# Reading a minibinder's interface with a DUF6883 protein

The target, a bacterial DUF6883 domain-containing protein: MKLPNPDLALIPFEKLEGYSLNPNHSEGQHKAIVFQSALGIGLEEAEELRVALRQALKTEDAIPTNRNSYGQKYQIDFEMTRESRSAIIRSVWIIRQNEDFSRLITCYIT

The starting design, a 68-residue minibinder: NFFENPEIRNAELDSMQQQAIMLTRLIRQAKARRRAGDGQAAADIARYQRSLSLLLGNIEEFKRRYFQ

Co-folded model of the target and the binder:
Amino acid sequence: MKLPNPDLALIPFEKLEGYSLNPNHSEGQHKAIVFQSALGIGLEEAEELRVALRQALKTEDAIPTNRNSYGQKYQIDFEMTRESRSAIIRSVWIIRQNEDFSRLITCYIT
Amino acid sequence: NFFENPEIRNAELDSMQQQAIMLTRLIRQAKARRRAGDGQAAADIARYQRSLSLLLGNIEEFKRRYFQ
């Protein structure tokens, strides 16, 4: 089913501009290379990706993955199309114990 | 180090493995583009191959650090 309260979901700067879209991050740069190559999404398109992630929370079913005492993780795969290019974006979310909204863990093209 | 958090490190390892698969596909596609006359394709192949090589090393280091 869909995750609760998609408008409250946290998709912070450090997860996108600071990591998945950061071509200079020692551990995340491969995600940035793939985003740029597959969809032309770089740092300047971070807000476009953030909007797409929030829209996916509203339209796509989430697959529960791992649960532990910290919370429940979910996966949402969705298609994004830009300028005749299309790719599947995998997004990983957590709903922490005692919270009723999701937090982005990471996203990448799969 | 946020990768010591189990909620993040398992997702990150999966993402790294999937990105290696995607870079392999991008290399194959770029080689096809080179055969079709795309003048940018050679630079793309070199960039993707360097990124893939680095990523494979990073996967091994990540496993050793967080999954022993």
């Amino acid at each position: 089913m869909k995750l609760p309260n998609p408008d409250l979901a946290l998709i912070p700067f450090e997860k996108l501009e600071g990591y998945s879209l950061n071509p200079n991050h020692s551990e995340g740069q491969h995600k940035a290379i793939v985003f740029q190559s597959a969809l032309g999404i770089g740092l300047e398109e971070a807000e476009e990706l953030r909007v797409a992630l929030r829209q996916a929370l509203k339209t796509e079913d989430a697959i529960p993955t791992n649960r532990n005492s910290y919370g429940q993780k979910y996966q949402i795969d969705f298609e994004m199309t830009r300028e005749s290019r299309s790719a599947i974006i995998r997004s990983v979310w957590i709903i922490r114990q005692n919270e009723d909204f999701s937090r982005l863990i990471t996203c990448y093209i799969t | 180090n946020f990768f010591e958090n189990p909620e993040i490190r398992n997702a990150e390892l999966d993402s790294m493995q999937q990105q290696a698969i995607m870079l392999t596909r991008l290399i194959r596609q770029a080689k096809a583009r080179r055969r079709a006359g795309d003048g940018q394709a050679a630079a793309d192949i070199a960039r993707y191959q360097r990124s893939l090589s680095l990523l494979l090393g990073n996967i091994e280091e990540f496993k050793r650090r967080y999954f022993q």

The target site combines a helical side, including H30, K31 and V34, with strands carrying K73, I105 and Y108. The binder's first helix spans both, while its second meets the helical side. Every structure and binding outcome here comes from computation, with nothing measured. Each trial is compared with the baseline, the best design so far.

Trial 1. Problem: Binder Q19, in the first helix, rests against target K31 and Y108 and hydrogen-bonds to the I109 backbone. Would you agree that Q to W at position 19 makes a better binder? Solution: Disagree; predicted binding is far worse. No reliable pose emerges, perhaps because tryptophan needs more room than this spot offers.

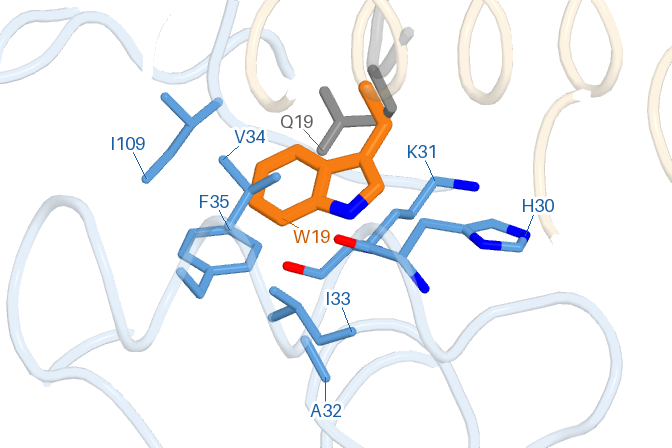
Q to W at position 19, overlaid on the baseline pose near target K31, V34 and I109, with the old side chain gray, the new orange and target residues blue. Throughout, dashed lines are the polar contacts of just the one model drawn; a bond that most other predictions lack is treated as absent in the text.

Trial 2. Problem: Does Q to F at position 19, replacing the same glutamine beside target K31, Y108 and I109, raise binding? Solution: It doesn't; predicted binding falls sharply. The binder cannot be placed with confidence, suggesting that even a single ring is too bulky.

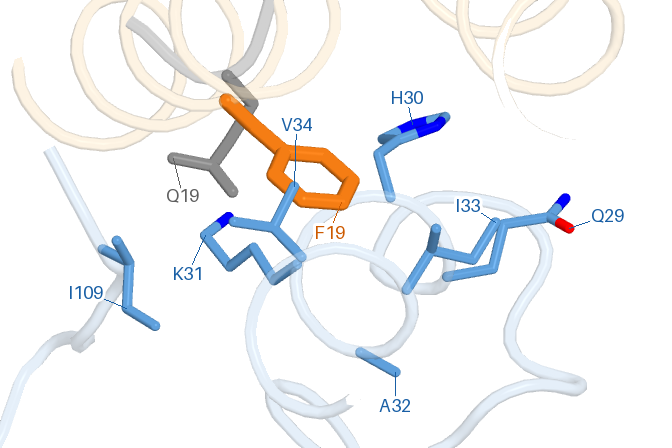
Q to F at position 19, overlaid on the baseline pose near target H30, K31 and V34.

Trial 3. Problem: Does Q to E at position 19, swapping the amide that bonds to target I109 for an acid, make a better or worse binder? Solution: A far worse one, by prediction, with no dependable pose. Glutamate is about glutamine's size, so the likely cost is partly burying a charge, even with target K31 nearby.

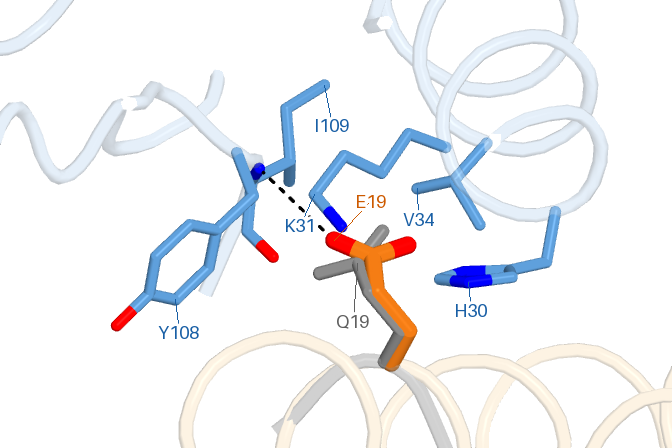
Q to E at position 19, with target K31, Y108 and I109.

Trial 4. Problem: Binder E7, early in the first helix, touches target Y70 and I94, and its backbone hydrogen-bonds to K73. How does E to L at position 7 affect the bound state? Solution: The modelled complex is greatly stabilised, and this becomes the baseline. L7 lies against target N66, R67 and N68, while binder F3 loses contact with target E27. Leucine probably covers this strand without the cost of stripping water from an acid.

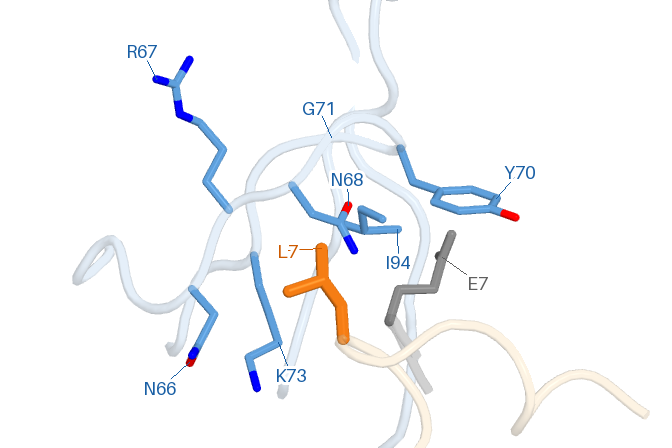
E to L at position 7, with target N66, R67, N68 and Y70.

Trial 5. Problem: Binder Q19 now touches target V34 as well as K31 and Y108, and still bonds to I109. On this baseline, Q to W at position 19 makes a better binder: agree or disagree? Solution: Disagree; it is predicted to bind far worse. The binder adopts a different pose, with W19 against target L8, A9, L10 and F101 and hydrogen-bonded to the L8 backbone. The original site apparently cannot accommodate it.

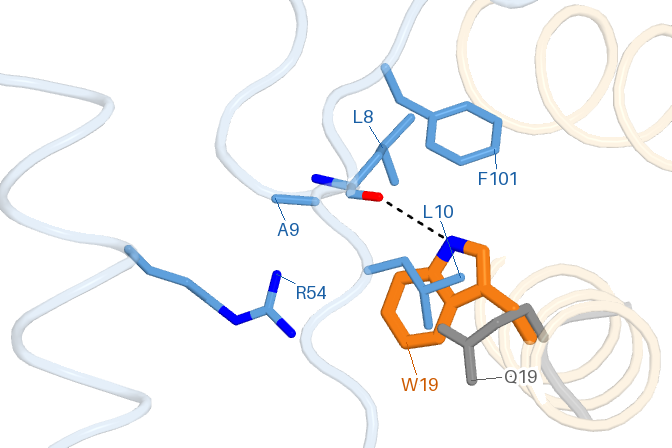
Q to W at position 19 near target L8, L10 and F101, with the baseline binder overlaid on the variant's pose.

Trial 6. Problem: Does Q to T at position 19, shortening the side chain that reaches target Y108 and I109, raise binding? Solution: It does in the prediction, and the change is carried forward. T19 sits against target H30 and K31, without the I109 bond. Binder A11 gains contact with target V92, and binder D14 gains a salt bridge to target R90 and a hydrogen bond to Y108. A small, neutral residue may let the helix settle more comfortably.

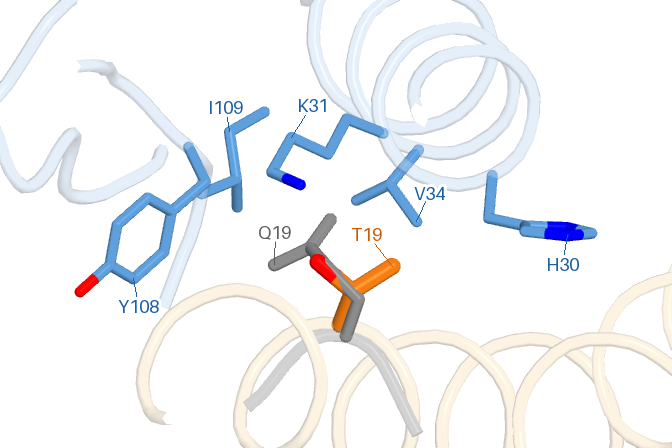
Q to T at position 19, with target H30, K31 and I109.

Trial 7. Problem: Binder Q18 touches target Y108 and T110, hydrogen-bonding to the latter. Is the binder better or worse with Q to M at position 18? Solution: Neither; predicted binding is comparable, and the baseline stays. M18 keeps both neighbours without the hydrogen bond, and the contacts just gained by binder A11 and D14 disappear. Nonpolar packing may offset those losses.

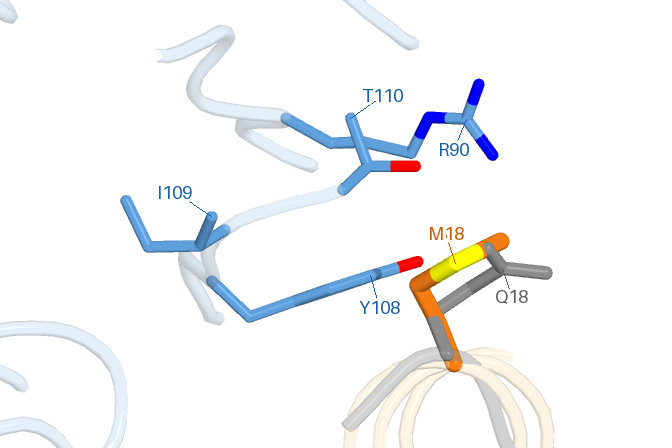
Q to M at position 18, with target Y108 and T110.

Trial 8. Problem: Binder S15 hydrogen-bonds to target K31 and touches Y108, binder T19 meets target H30 and K31, and binder M22 covers target V34, I109 and T110. What do S to A at position 15, T to A at position 19 and M to A at position 22 do to the bound state? Solution: The modelled complex is destabilised. A15 keeps target Y108, A19 grazes target V34, and A22 retains only V34. Lost packing is a plausible cause, though no single change can be blamed.

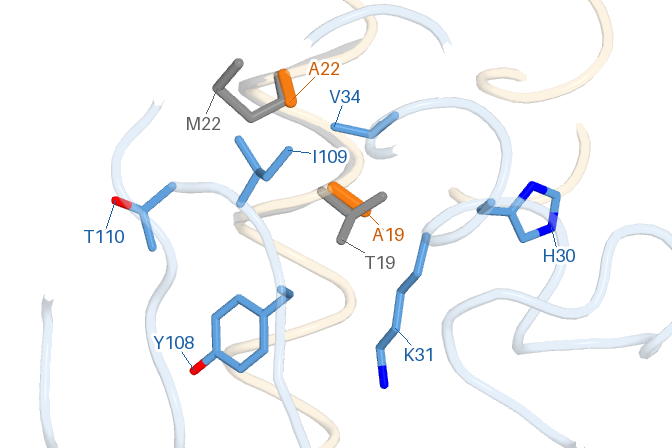
M to A at position 22 and T to A at position 19, with target K31, V34 and I109.

Trial 9. Problem: Binder R47, in the second helix, just brushes target I33. Would you agree that R to L at position 47 improves the binder? Solution: Disagree; computed binding is about equal, so arginine stays. Leucine does settle against I33, but this contact may be too peripheral to matter.

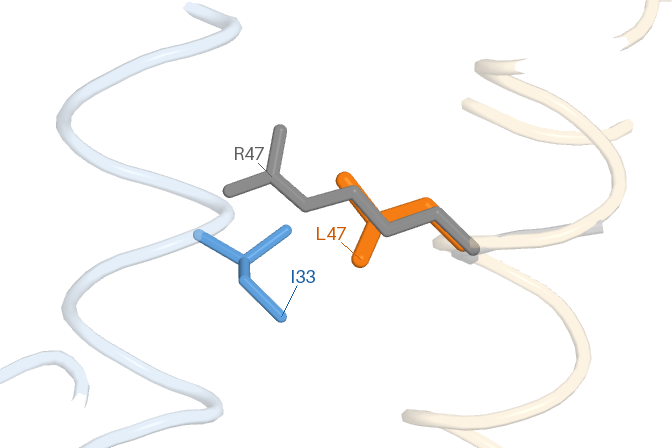
R to L at position 47, with target I33.

Trial 10. Problem: Binder L7 lies along target N66 to N68, while binder S15 and T19 both meet target K31. Do L to T at position 7, S to W at position 15 and T to E at position 19 raise binding? Solution: They don't; predicted binding drops steeply, with no trustworthy pose. Glutamate is a suspect given trial 3, but either other change could contribute.

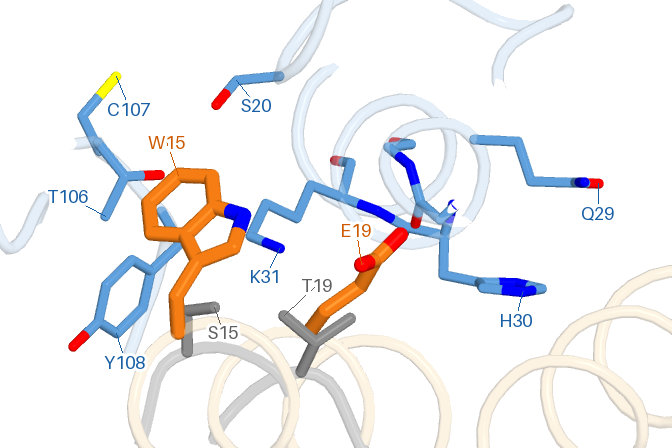
T to E at position 19 and S to W at position 15, overlaid on the baseline pose near target H30, K31 and Y108.

Trial 11. Problem: Binder F2 and F3, in the opening loop, now have no consistent target contact, and binder Q18 meets target Y108 and T110. Do F to E at position 2, F to Y at position 3 and Q to M at position 18 make a better or worse binder? Solution: A better one, by prediction, and all three enter the baseline. E2 forms a salt bridge with target K15, Y3 skims target Y19, and M18 keeps glutamine's neighbours. Binder N58 gains a hydrogen bond to the target S26 backbone, while binder D14 loses its bonds to target R90 and Y108. Methionine alone made little difference, so the loop changes may be responsible, alone or together with it.

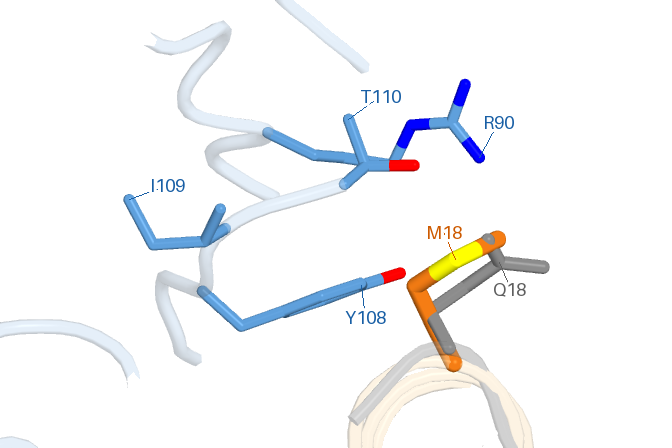
Q to M at position 18, with target R90, Y108 and T110.

Trial 12. Problem: Binder E12 hydrogen-bonds to target Y19 and pairs with the charge of K31, binder D14 grazes target Y108, and binder T19 meets target H30 and K31. How do E to W at position 12, D to M at position 14 and T to W at position 19 affect the bound state? Solution: It is predicted to be strongly destabilised, and no reliable pose remains. Tryptophan at 19 could explain this by itself, so the cost of the other changes is unknown.

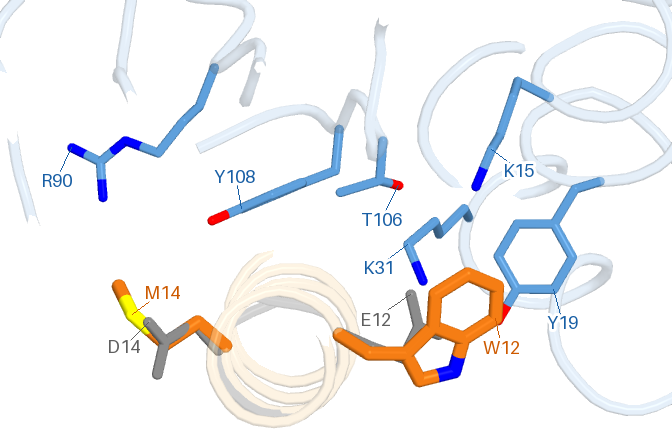
E to W at position 12 and D to M at position 14, overlaid on the baseline pose near target Y19, K31 and Y108.

Trial 13. Problem: Binder M16 leans on target E27. M to R at position 16 makes a better binder: agree or disagree? Solution: Disagree; predicted binding is about equal, and methionine stays. R16 keeps the contact and adds a salt bridge to E27, while binder N58 loses its bond to target S26. The gain and loss may cancel.

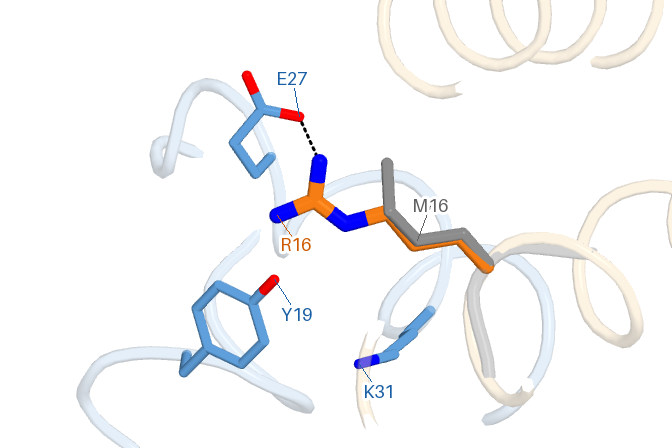
M to R at position 16, with target Y19, E27 and K31.

Trial 14. Problem: Binder D14 makes only glancing contact with target Y108. Does D to V at position 14 raise binding? Solution: It doesn't; computed binding is flat, and the baseline holds. Valine hardly reaches Y108 either, suggesting that this position contributes little here.

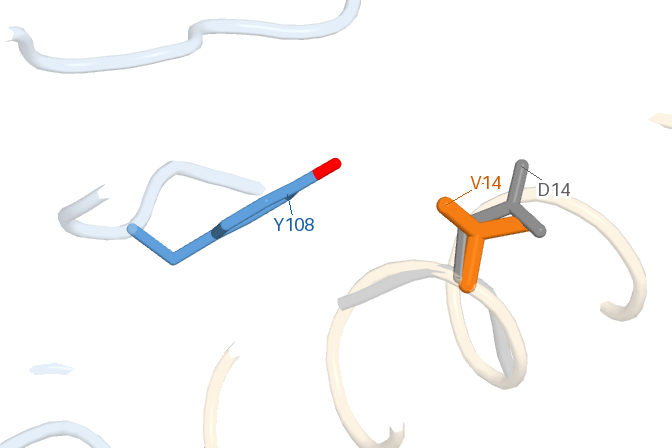
D to V at position 14, with target Y108.

Trial 15. Problem: Binder L7 touches target N66, R67, N68 and K73, binder I8 rests on target I105, and binder S15 meets target K31 and Y108. Is the binder better or worse with L to E at position 7, I to N at position 8 and S to A at position 15? Solution: Worse, in the prediction. E7 hydrogen-bonds to target N66 and forms a salt bridge with K73, but leaves R67 and N68. N8 scarcely reaches target I105, and A15 keeps only target Y108. The new polar bonds apparently do not repay the lost contacts.

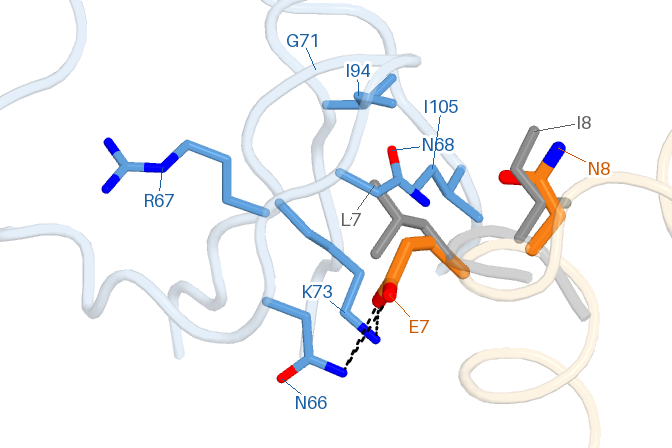
L to E at position 7 and I to N at position 8, with target N66, K73 and I105.

Trial 16. Problem: Binder Y3 skims target Y19, binder A11 lightly touches target K73, V92, I105 and T106, and binder E12 bonds to target Y19 and K31. What do Y to F at position 3, A to M at position 11 and E to F at position 12 do to the bound state? Solution: The modelled complex is greatly destabilised, with no convincing pose. Crowding at 11 or lost polar bonds at 12 could be responsible, but the trial cannot separate the changes.

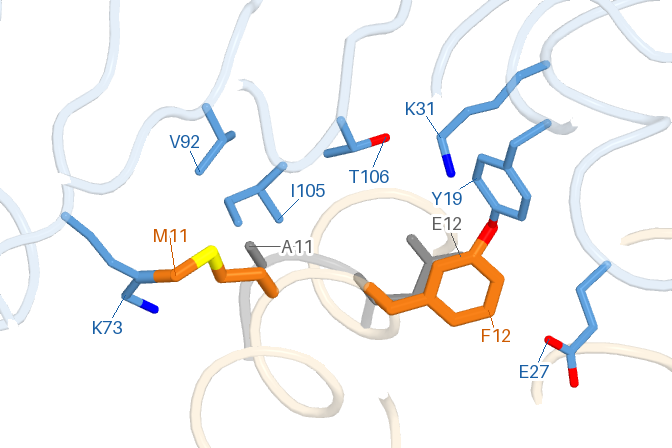
E to F at position 12 and A to M at position 11, overlaid on the baseline pose near target Y19, K31 and V92.

Trial 17. Problem: Binder S15 hydrogen-bonds to target K31 and touches Y108. Does S to A at position 15, by itself, raise binding? Solution: It doesn't; predicted binding is level, and serine stays. Alanine keeps the Y108 contact, so the hydrogen bond looks dispensable. This points to the changes at 7 and 8 as the cost in trial 15 and, less directly, those at 19 and 22 in trial 8.

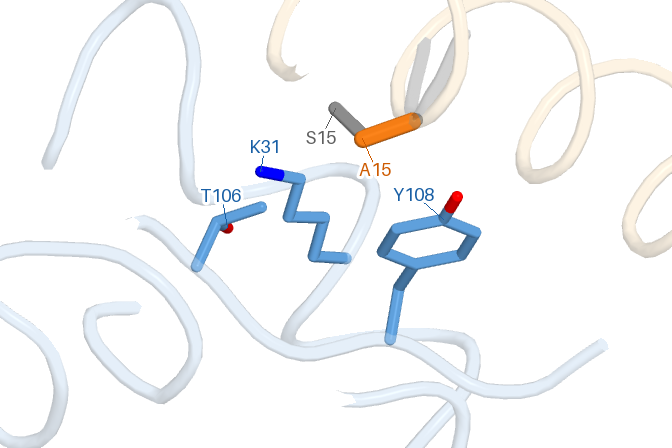
S to A at position 15, with target K31 and Y108.

Trial 18. Problem: Binder N58, in the second helix, hydrogen-bonds to the target S26 backbone and touches E27. Does N to K at position 58 make a better or worse binder? Solution: Neither; expected binding is comparable, and asparagine stays. Lysine trades those contacts for a salt bridge with target E27, probably an even exchange.

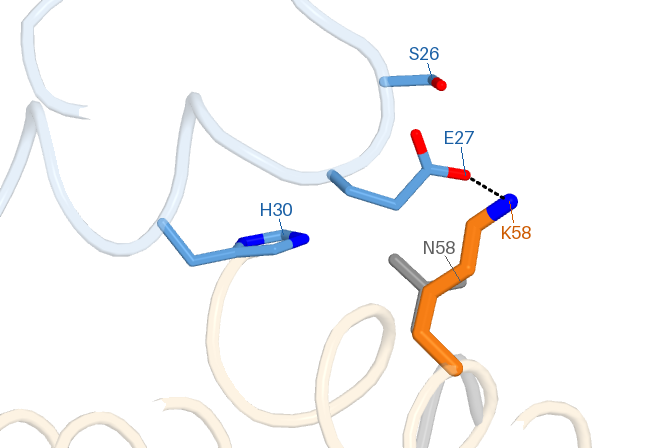
N to K at position 58, with target S26, E27 and H30.

The best design overall is the baseline from trial 11: NEYENPLIRNAELDSMQMTAIMLTRLIRQAKARRRAGDGQAAADIARYQRSLSLLLGNIEEFKRRYFQ

It is predicted to bind far better than the start, with a confidently modelled interface. It carries F to E at position 2, F to Y at position 3, E to L at position 7, Q to M at position 18 and Q to T at position 19.

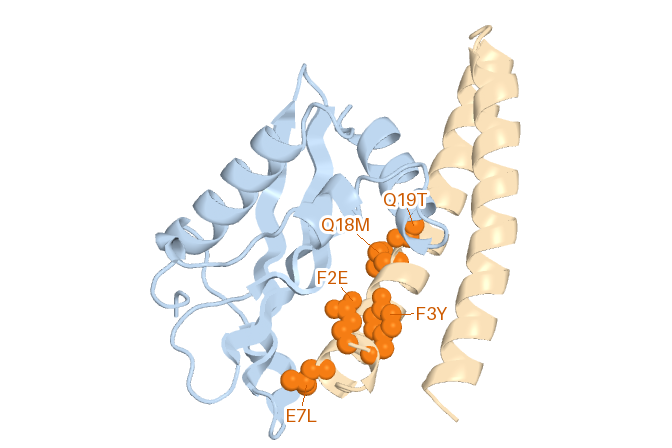
The final complex, with the target pale blue, the binder pale orange and side chains that differ from the start as orange spheres.

So what does this target want? The predictions most clearly favor leucine at binder position 7, against the target's N66 to N68 strand, and small, neutral threonine at 19, beside target H30 and K31. Combined changes suggest keeping nonpolar I8 on target I105, a small residue at 11, E12 between target Y19 and K31, and M22 across target V34, I109 and T110. An acid at binder position 2 may help by reaching target K15.

Binder positions 14, 15, 16, 18, 47 and 58 each tolerate a substitution, and a new salt bridge to target E27 brings no net predicted gain. Above all, the predictions favor keeping aromatic rings and acids out of binder position 19. They also argue against making 7 and 8 polar, or trimming 19 and 22 together to alanine.